Researcher: How does a minibinder grip a site that mixes an exposed strand and hydrophobic side chains with charges of both signs? The target is an Amphi-Trp domain-containing protein from Halogranum.

Target sequence: MSKVTTLGELDVFDHVRVLLTDDTEIEGRATAIDYVPDERLRLELRPRHSGVRYELSAEHGGSRWSPVRVRRCDTEADAVEWESLGNVGGVSVRPDTSASV

Starting binder: GKKFKAAEVELLPSKDGEKFYLFVDFAYEEGGKKMADEFIFEYSKEELEEAEKKFEEFNKLAKEKDYEKLYKLVKELAKKYGAILPSEVDIPNN

Folding the sequences together gives this model.
């Protein structure tokens, strides 16, 4: 399954580990998912007990997906500022069994 | 409006046992997007009985899937008692 499809089909609260192309690792629970196949992906990850938010985003340009870009902010900082971290290289998902019926 | 899908309620002690944190997390759909909200309440050690009572009340509503009532009560608690920021939680998460 592609990285985009894996990320877009997450449920809220799924725990995700993401390896960036520079070998930086981030992790968090999926807390916002806006996925339209063949159009766009936006995903928010939040590490537990942290004001840090990661935004993962990609667009489909008609024939292929763009790389999935990663940005980071600290929503508890005095000035909220998004910092680009680069692109997703790999994705690992551990589903949260708290999903509703 | 929000179409709630799940809620999780937890009560956890701080590292040194002097505080207790009540977490209420909601999963919902809104505008075609899957979303989450989190509310965190801090209780002192002296308030532990109150914290346990709120935990049982909120957890019962979550188990009964009465998410809209739970959300309303949690928002009311946040207005009355105040909620804390995620970074104020003193629990290992690294």
């Amino acid at each position: 399954m592609s990285k985009v499809t894996t990320l877009g089909e997450l449920d809220v609260f799924d725990h995700v580990r993401v390896l960036l192309t520079d070998d930086t690792e981030i992790e968090g629970r999926a807390t916002a998912i806006d996925y339209v196949p063949d159009e766009r992906l936006r995903l928010e990850l939040r590490p537990r007990h942290s004001g840090v938010r990661y935004e993962l985003s990609a667009e489909h340009g008609g024939s292929r997906w763009s790389p999935v870009r990663v940005r980071r902010c600290d929503t508890e900082a005095d000035a909220v500022e998004w910092e680009s971290l680069g692109n997703v290289g790999g994705v690992s998902v551990r589903p949260d069994t708290s999903a509703s019926v | 409006g929000k179409k709630f899908k799940a809620a999780e309620v937890e009560l956890l002690p701080s590292k040194d046992g002097e505080k207790f944190y009540l977490f209420v997390d909601f999963a919902y759909e809104e505008g075609g997007k899957k979303m989450a909200d989190e509310f965190i309440f801090e209780y002192s050690k002296e308030e532990l009985e109150e914290a346990e009572k709120k935990f049982e009340e909120f957890n019962k509503l979550a188990k009964e899937k009465d998410y809209e009532k739970l959300y309303k009560l949690v928002k009311e608690l946040a207005k009355k008692y105040g909620a804390i920021l995620p970074s104020e939680v003193d629990i290992p998460n690294n």

Modeller: The binder's third strand pairs with the target's backbone at T31 and I33. Its first two strands cover target F13, and its tail loop meets target H49 and E76. All structures and outcomes here are computed, not measured. Each variant is compared with the template, the best design so far.

Researcher: Does A27W+D37Q favour or disfavour complex formation?

Modeller: It is predicted to disfavour it strongly, and no reliable pose emerges. Binder A27, on the second strand, sits against target V12 and F13, where tryptophan may not fit. D37 has no steady contact, but its edit could also contribute.

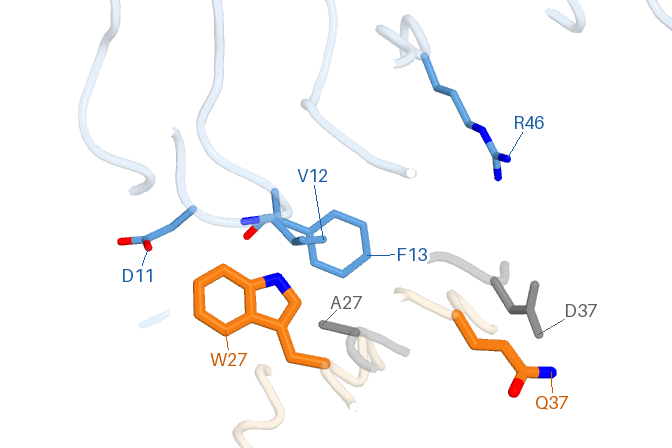
A27W+D37Q near target V12 and F13, with old side chains gray, new ones orange and target residues blue. Only one of the repeated predictions is pictured each time, with dashes for its possible hydrogen bonds; the text goes by what most predictions agree on, which may be fewer bonds.

Researcher: Should I worry that M35A might wreck binding?

Modeller: No, predicted binding is about the same, so the template stays. The third-strand methionine rests on target A32, while alanine only grazes V12, T31 and A32. The long side chain seems dispensable.

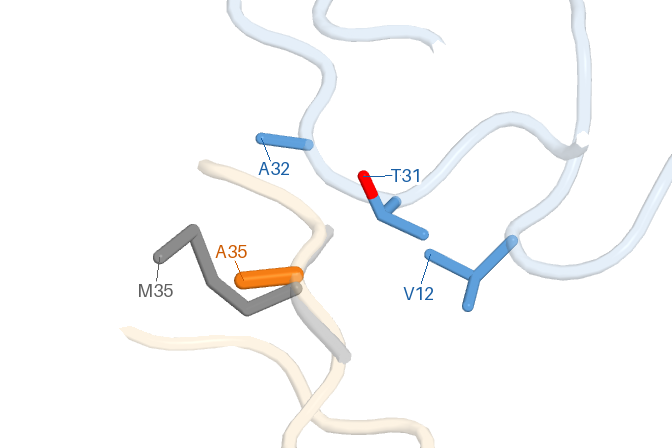
M35A beside target V12, T31 and A32.

Researcher: Is E8Y+S87K beneficial, detrimental or neutral?

Modeller: Highly detrimental in the prediction, leaving placement uncertain. Binder E8, on the first strand, touches target F13 and hydrogen-bonds to S98, while loop residue S87 hydrogen-bonds to target E76. Either bulkier replacement could disturb these contacts.

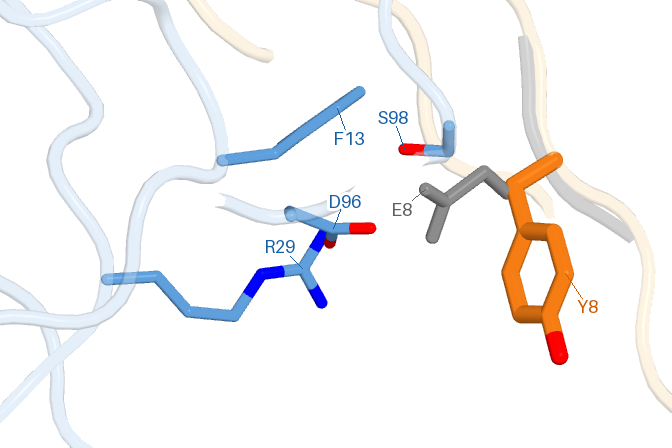
E8Y overlaid on the earlier pose, near target F13, R29, D96 and S98.

Researcher: Would M35E+L85E be preferred over the template?

Modeller: No, the template is expected to bind far better, and the variant has no dependable pose. Both edits make hydrophobic contacts acidic. Binder L85, in the loop, lies against target E76, so repulsion is plausible, though M35E may share the blame.

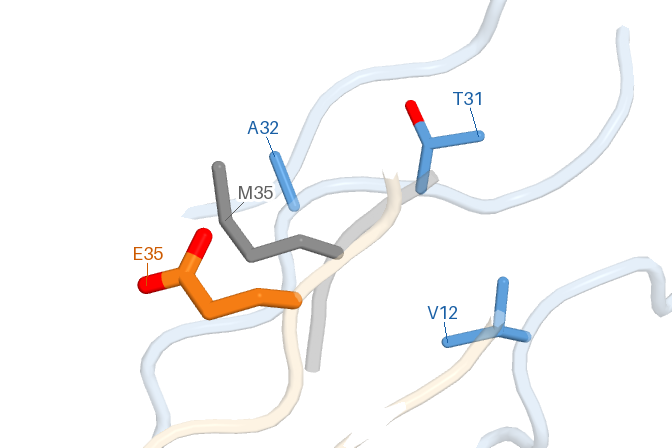
M35E beside target V12, T31 and A32.

Researcher: Is complex formation favoured by K33Y?

Modeller: It is heavily disfavoured in the model. The third-strand lysine lies against target D34. Tyrosine brings a broad, rigid ring that may fit badly there, but without a trustworthy pose that is only an inference.

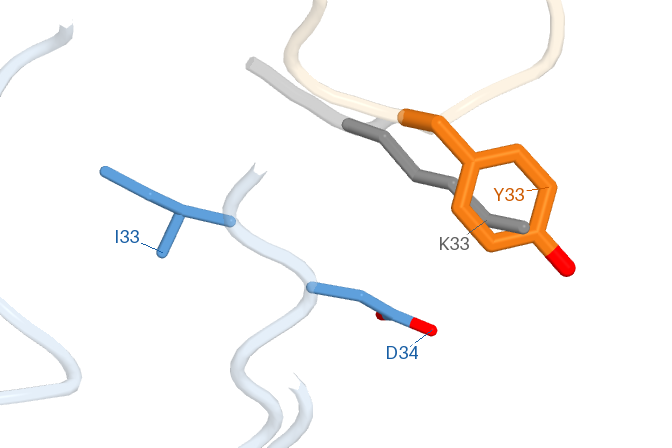
K33Y overlaid on the earlier pose, by target I33 and D34.

Researcher: Is E8Q+A36I a risk to binding?

Modeller: Yes, predicted binding is much worse, with no settled pose. Glutamine removes binder E8's charge near target D96, which might seem helpful. But binder A36 pairs backbones with target T31, and a branched side chain could crowd that junction. The effects can't be separated.

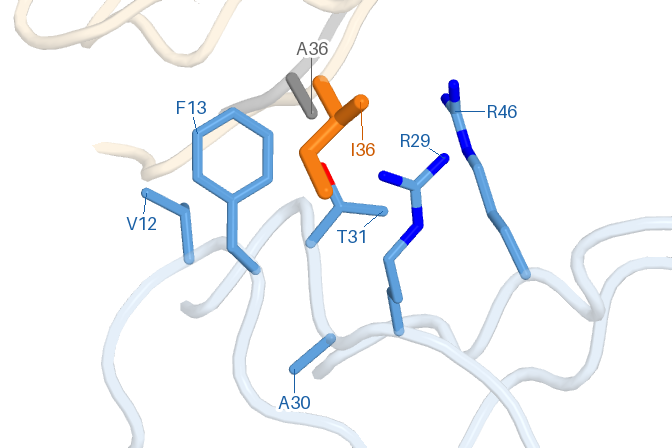
A36I among target V12, F13, R29 and T31.

Researcher: Which label fits K34Q+S87T?

Modeller: Detrimental, by prediction, and the docking is uncertain. Binder K34, on the third strand, forms a salt bridge with target D11 and hydrogen-bonds to the L10 backbone. Glutamine cannot keep the salt bridge, while threonine adds a branch near target E76. Either could matter.

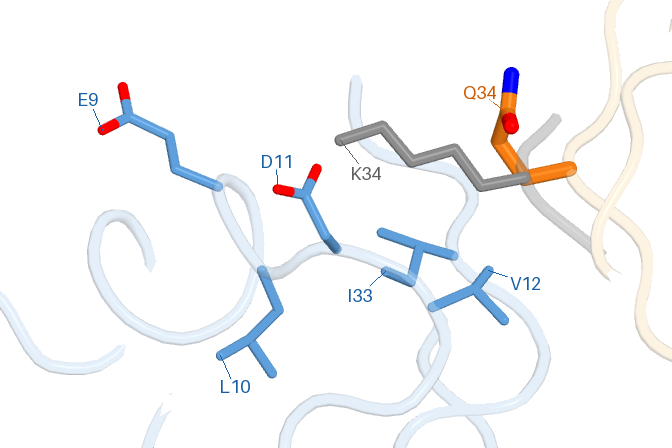
K34Q overlaid on the earlier pose, near target L10, D11 and I33.

Researcher: Would L85D engage the target better than the template?

Modeller: No, it is predicted to do far worse, with no convincing pose. This lone edit replaces the leucine against target E76 with a short acid, probably sacrificing packing while bringing like charges together.

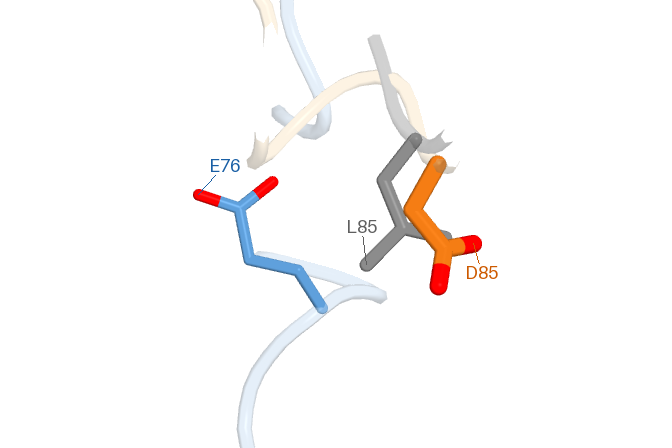
L85D beside target E76.

Researcher: Does A6S+K34E favour or disfavour the complex?

Modeller: It sharply disfavours the modelled complex, leaving its arrangement unresolved. Binder A6, on the first strand, only brushes target S98. Reversing K34's charge beside target D11 is the likelier cause, though it isn't isolated.

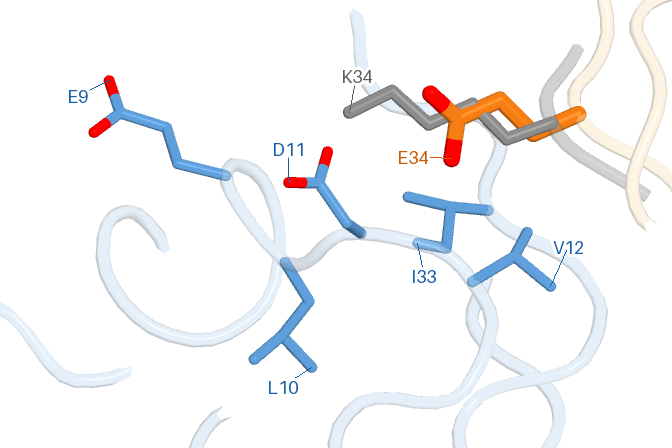
K34E overlaid on the earlier pose, near target L10, D11 and I33.

Researcher: Could M35A+S87G damage binding?

Modeller: It should enhance predicted binding, and this becomes the template. Glycine loses serine's side-chain hydrogen bond to target E76 but keeps the backbone one, and binder K33 gains a salt bridge with target D34. Since M35A alone is neutral, S87G or the combination seems responsible. Glycine may let the loop settle more comfortably.

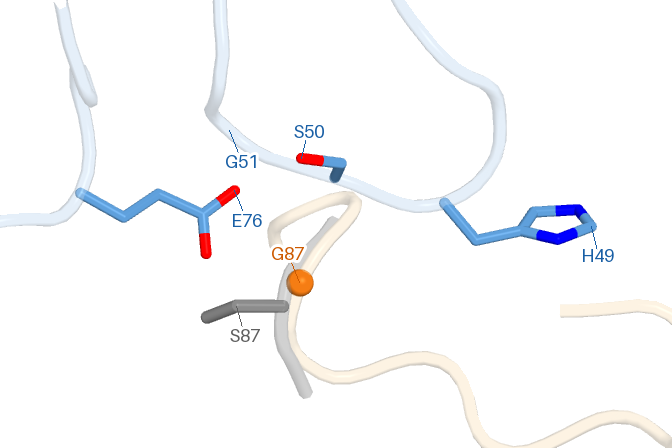
S87G near target H49, S50 and E76.

Researcher: How would you label A36S?

Modeller: Severely detrimental in the prediction, with no clear pose. Binder A36 nestles against target T31 where the strands pair. An added hydroxyl may be hard to satisfy there, so both size and polarity could matter at this position.

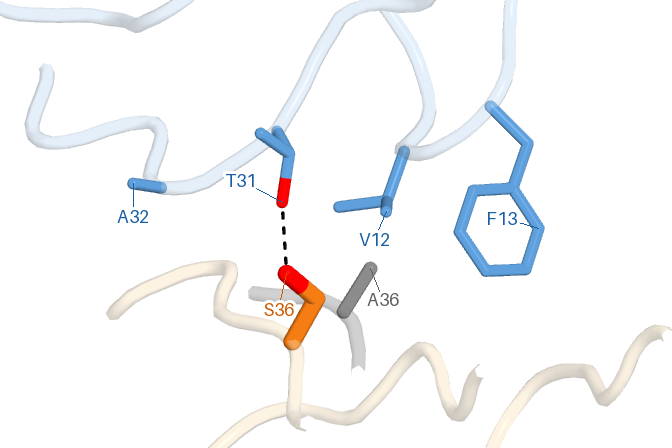
A36S near target V12, F13, T31 and A32.

Researcher: Would I91V be preferred to the template?

Modeller: Yes, it is predicted to bind better and is carried forward. Valine is one carbon smaller, and both residues touch target H49 from the binder's tail loop. The contacts don't explain the gain.

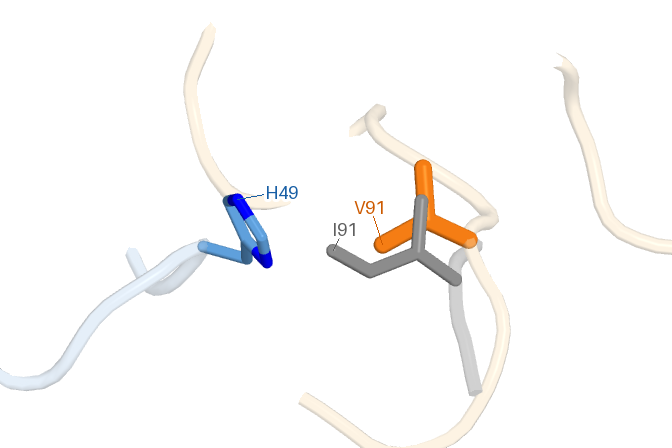
I91V beside target H49.

Researcher: Is the complex favoured or disfavoured by D25E+P86V?

Modeller: Strongly disfavoured computationally, with no firm placement. Binder D25, on the second strand, lies on target F13 near R29, and P86 meets target H49 and S50. A longer acid may fit poorly, or losing proline may loosen the loop.

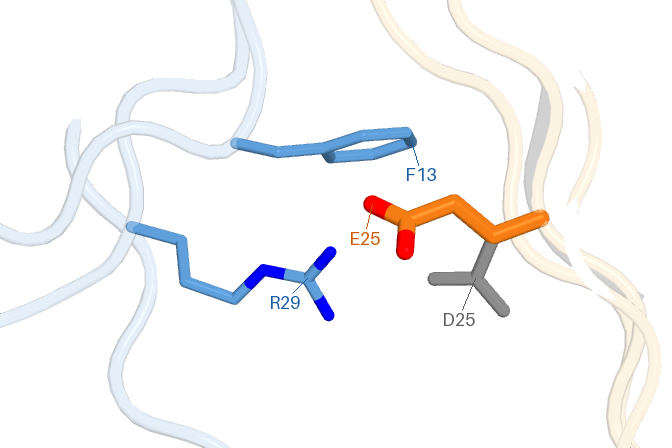
D25E overlaid on the earlier pose, beside target F13 and R29.

Researcher: Should G87A+N94L worry me?

Modeller: Yes, expected binding falls steeply and the pose becomes unreliable. Alanine restricts the backbone that bonds to target E76, while leucine replaces the binder's terminal asparagine on target H49. This fits a preference for glycine at 87 without proving it.

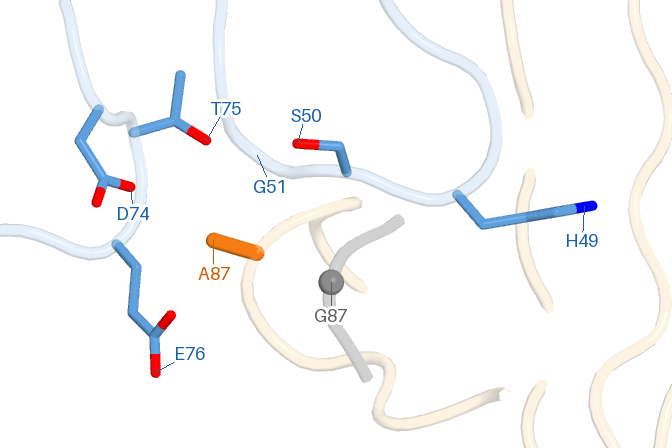
G87A near target H49, S50 and E76.

Researcher: Beneficial, detrimental or neutral for F26I+V89K?

Modeller: Very detrimental, as modelled, and no pose is credible. Binder F26, on the second strand, hardly reaches target F13 and may mainly support the fold. V89K puts a charge into a hydrophobic contact with target H49. Either could be costly.

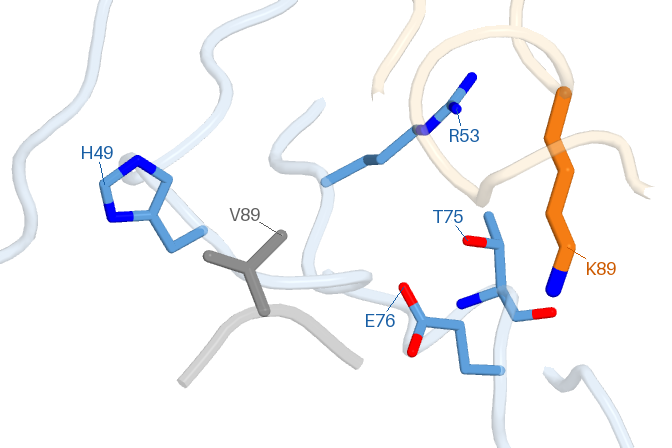
V89K overlaid on the earlier pose, near target H49, R53 and E76.

Researcher: Does K33I engage the target better than the template?

Modeller: Yes, predicted binding improves, making it the new template. Isoleucine still rests on target D34 but gives up the salt bridge, so charge isn't essential here. Its branched shape suits strands and may steady this one. Tyrosine's result on the starting design suggests that not every hydrophobic shape fits.

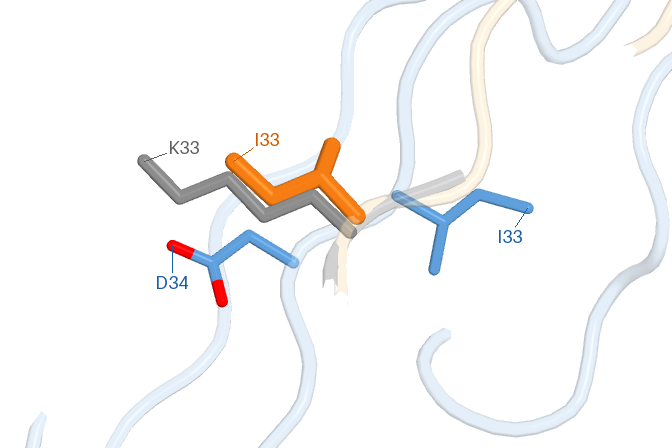
Binder edit K33I beside target I33 and D34.

Researcher: Does F26A+L85D favour complex formation?

Modeller: It is predicted to disfavour it, so the template stays. Binder A26 still skims target F13, but D85 loses steady contact with E76, and neighbouring P86 comes off target H49 and S50. Binder A36 also trades side-chain contact with target T31 for F13. The loop's losses agree with L85D alone, though F26A may contribute.

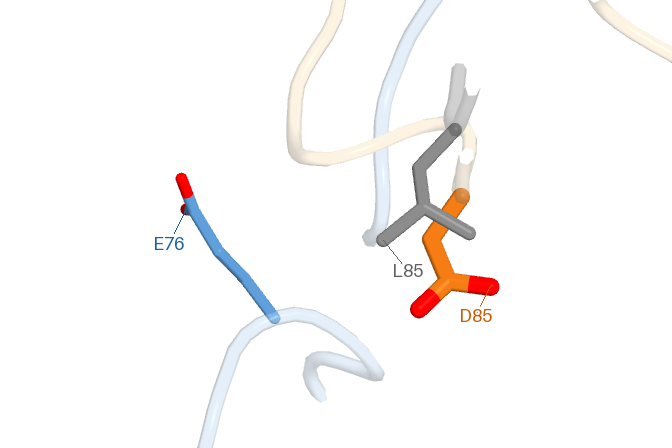
L85D near target E76.

Researcher: Which design is best overall?

Modeller: The one carrying K33I+M35A+S87G+I91V. It is predicted to bind far better than the start, with a confidently modelled interface in which binder E8 takes over from D25 as the salt-bridge partner of target R29.

Final binder: GKKFKAAEVELLPSKDGEKFYLFVDFAYEEGGIKAADEFIFEYSKEELEEAEKKFEEFNKLAKEKDYEKLYKLVKELAKKYGAILPGEVDVPNN

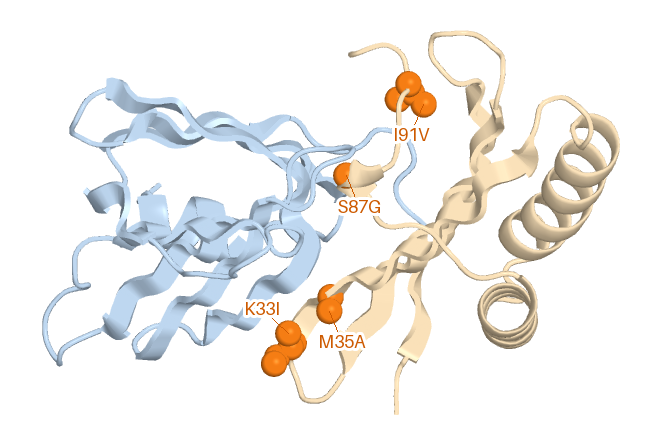
The final complex, with the target pale blue, the binder pale orange and side chains that differ from the start as orange spheres.

Researcher: What does this target want from a binder?

Modeller: The predictions favour a strand paired with target T31 and I33, with isoleucine at binder position 33, lysine at 34 facing target D11, and alanine at 36. Position 35 can be small. Target F13 is covered by binder E8, D25 and A27, while binder E10 pairs with target R48.

In the loop, they favour leucine at 85 and glycine at 87 against target E76, with binder P86, V89 and V91 joining F23 around target H49.

The clearest things to avoid are aspartate at binder position 85, serine at 36 and tyrosine at 33. Bulk at 27 or 36, loss of the positive charge at 34 and added charge at 89 also look unfavourable, though that evidence comes only from paired edits.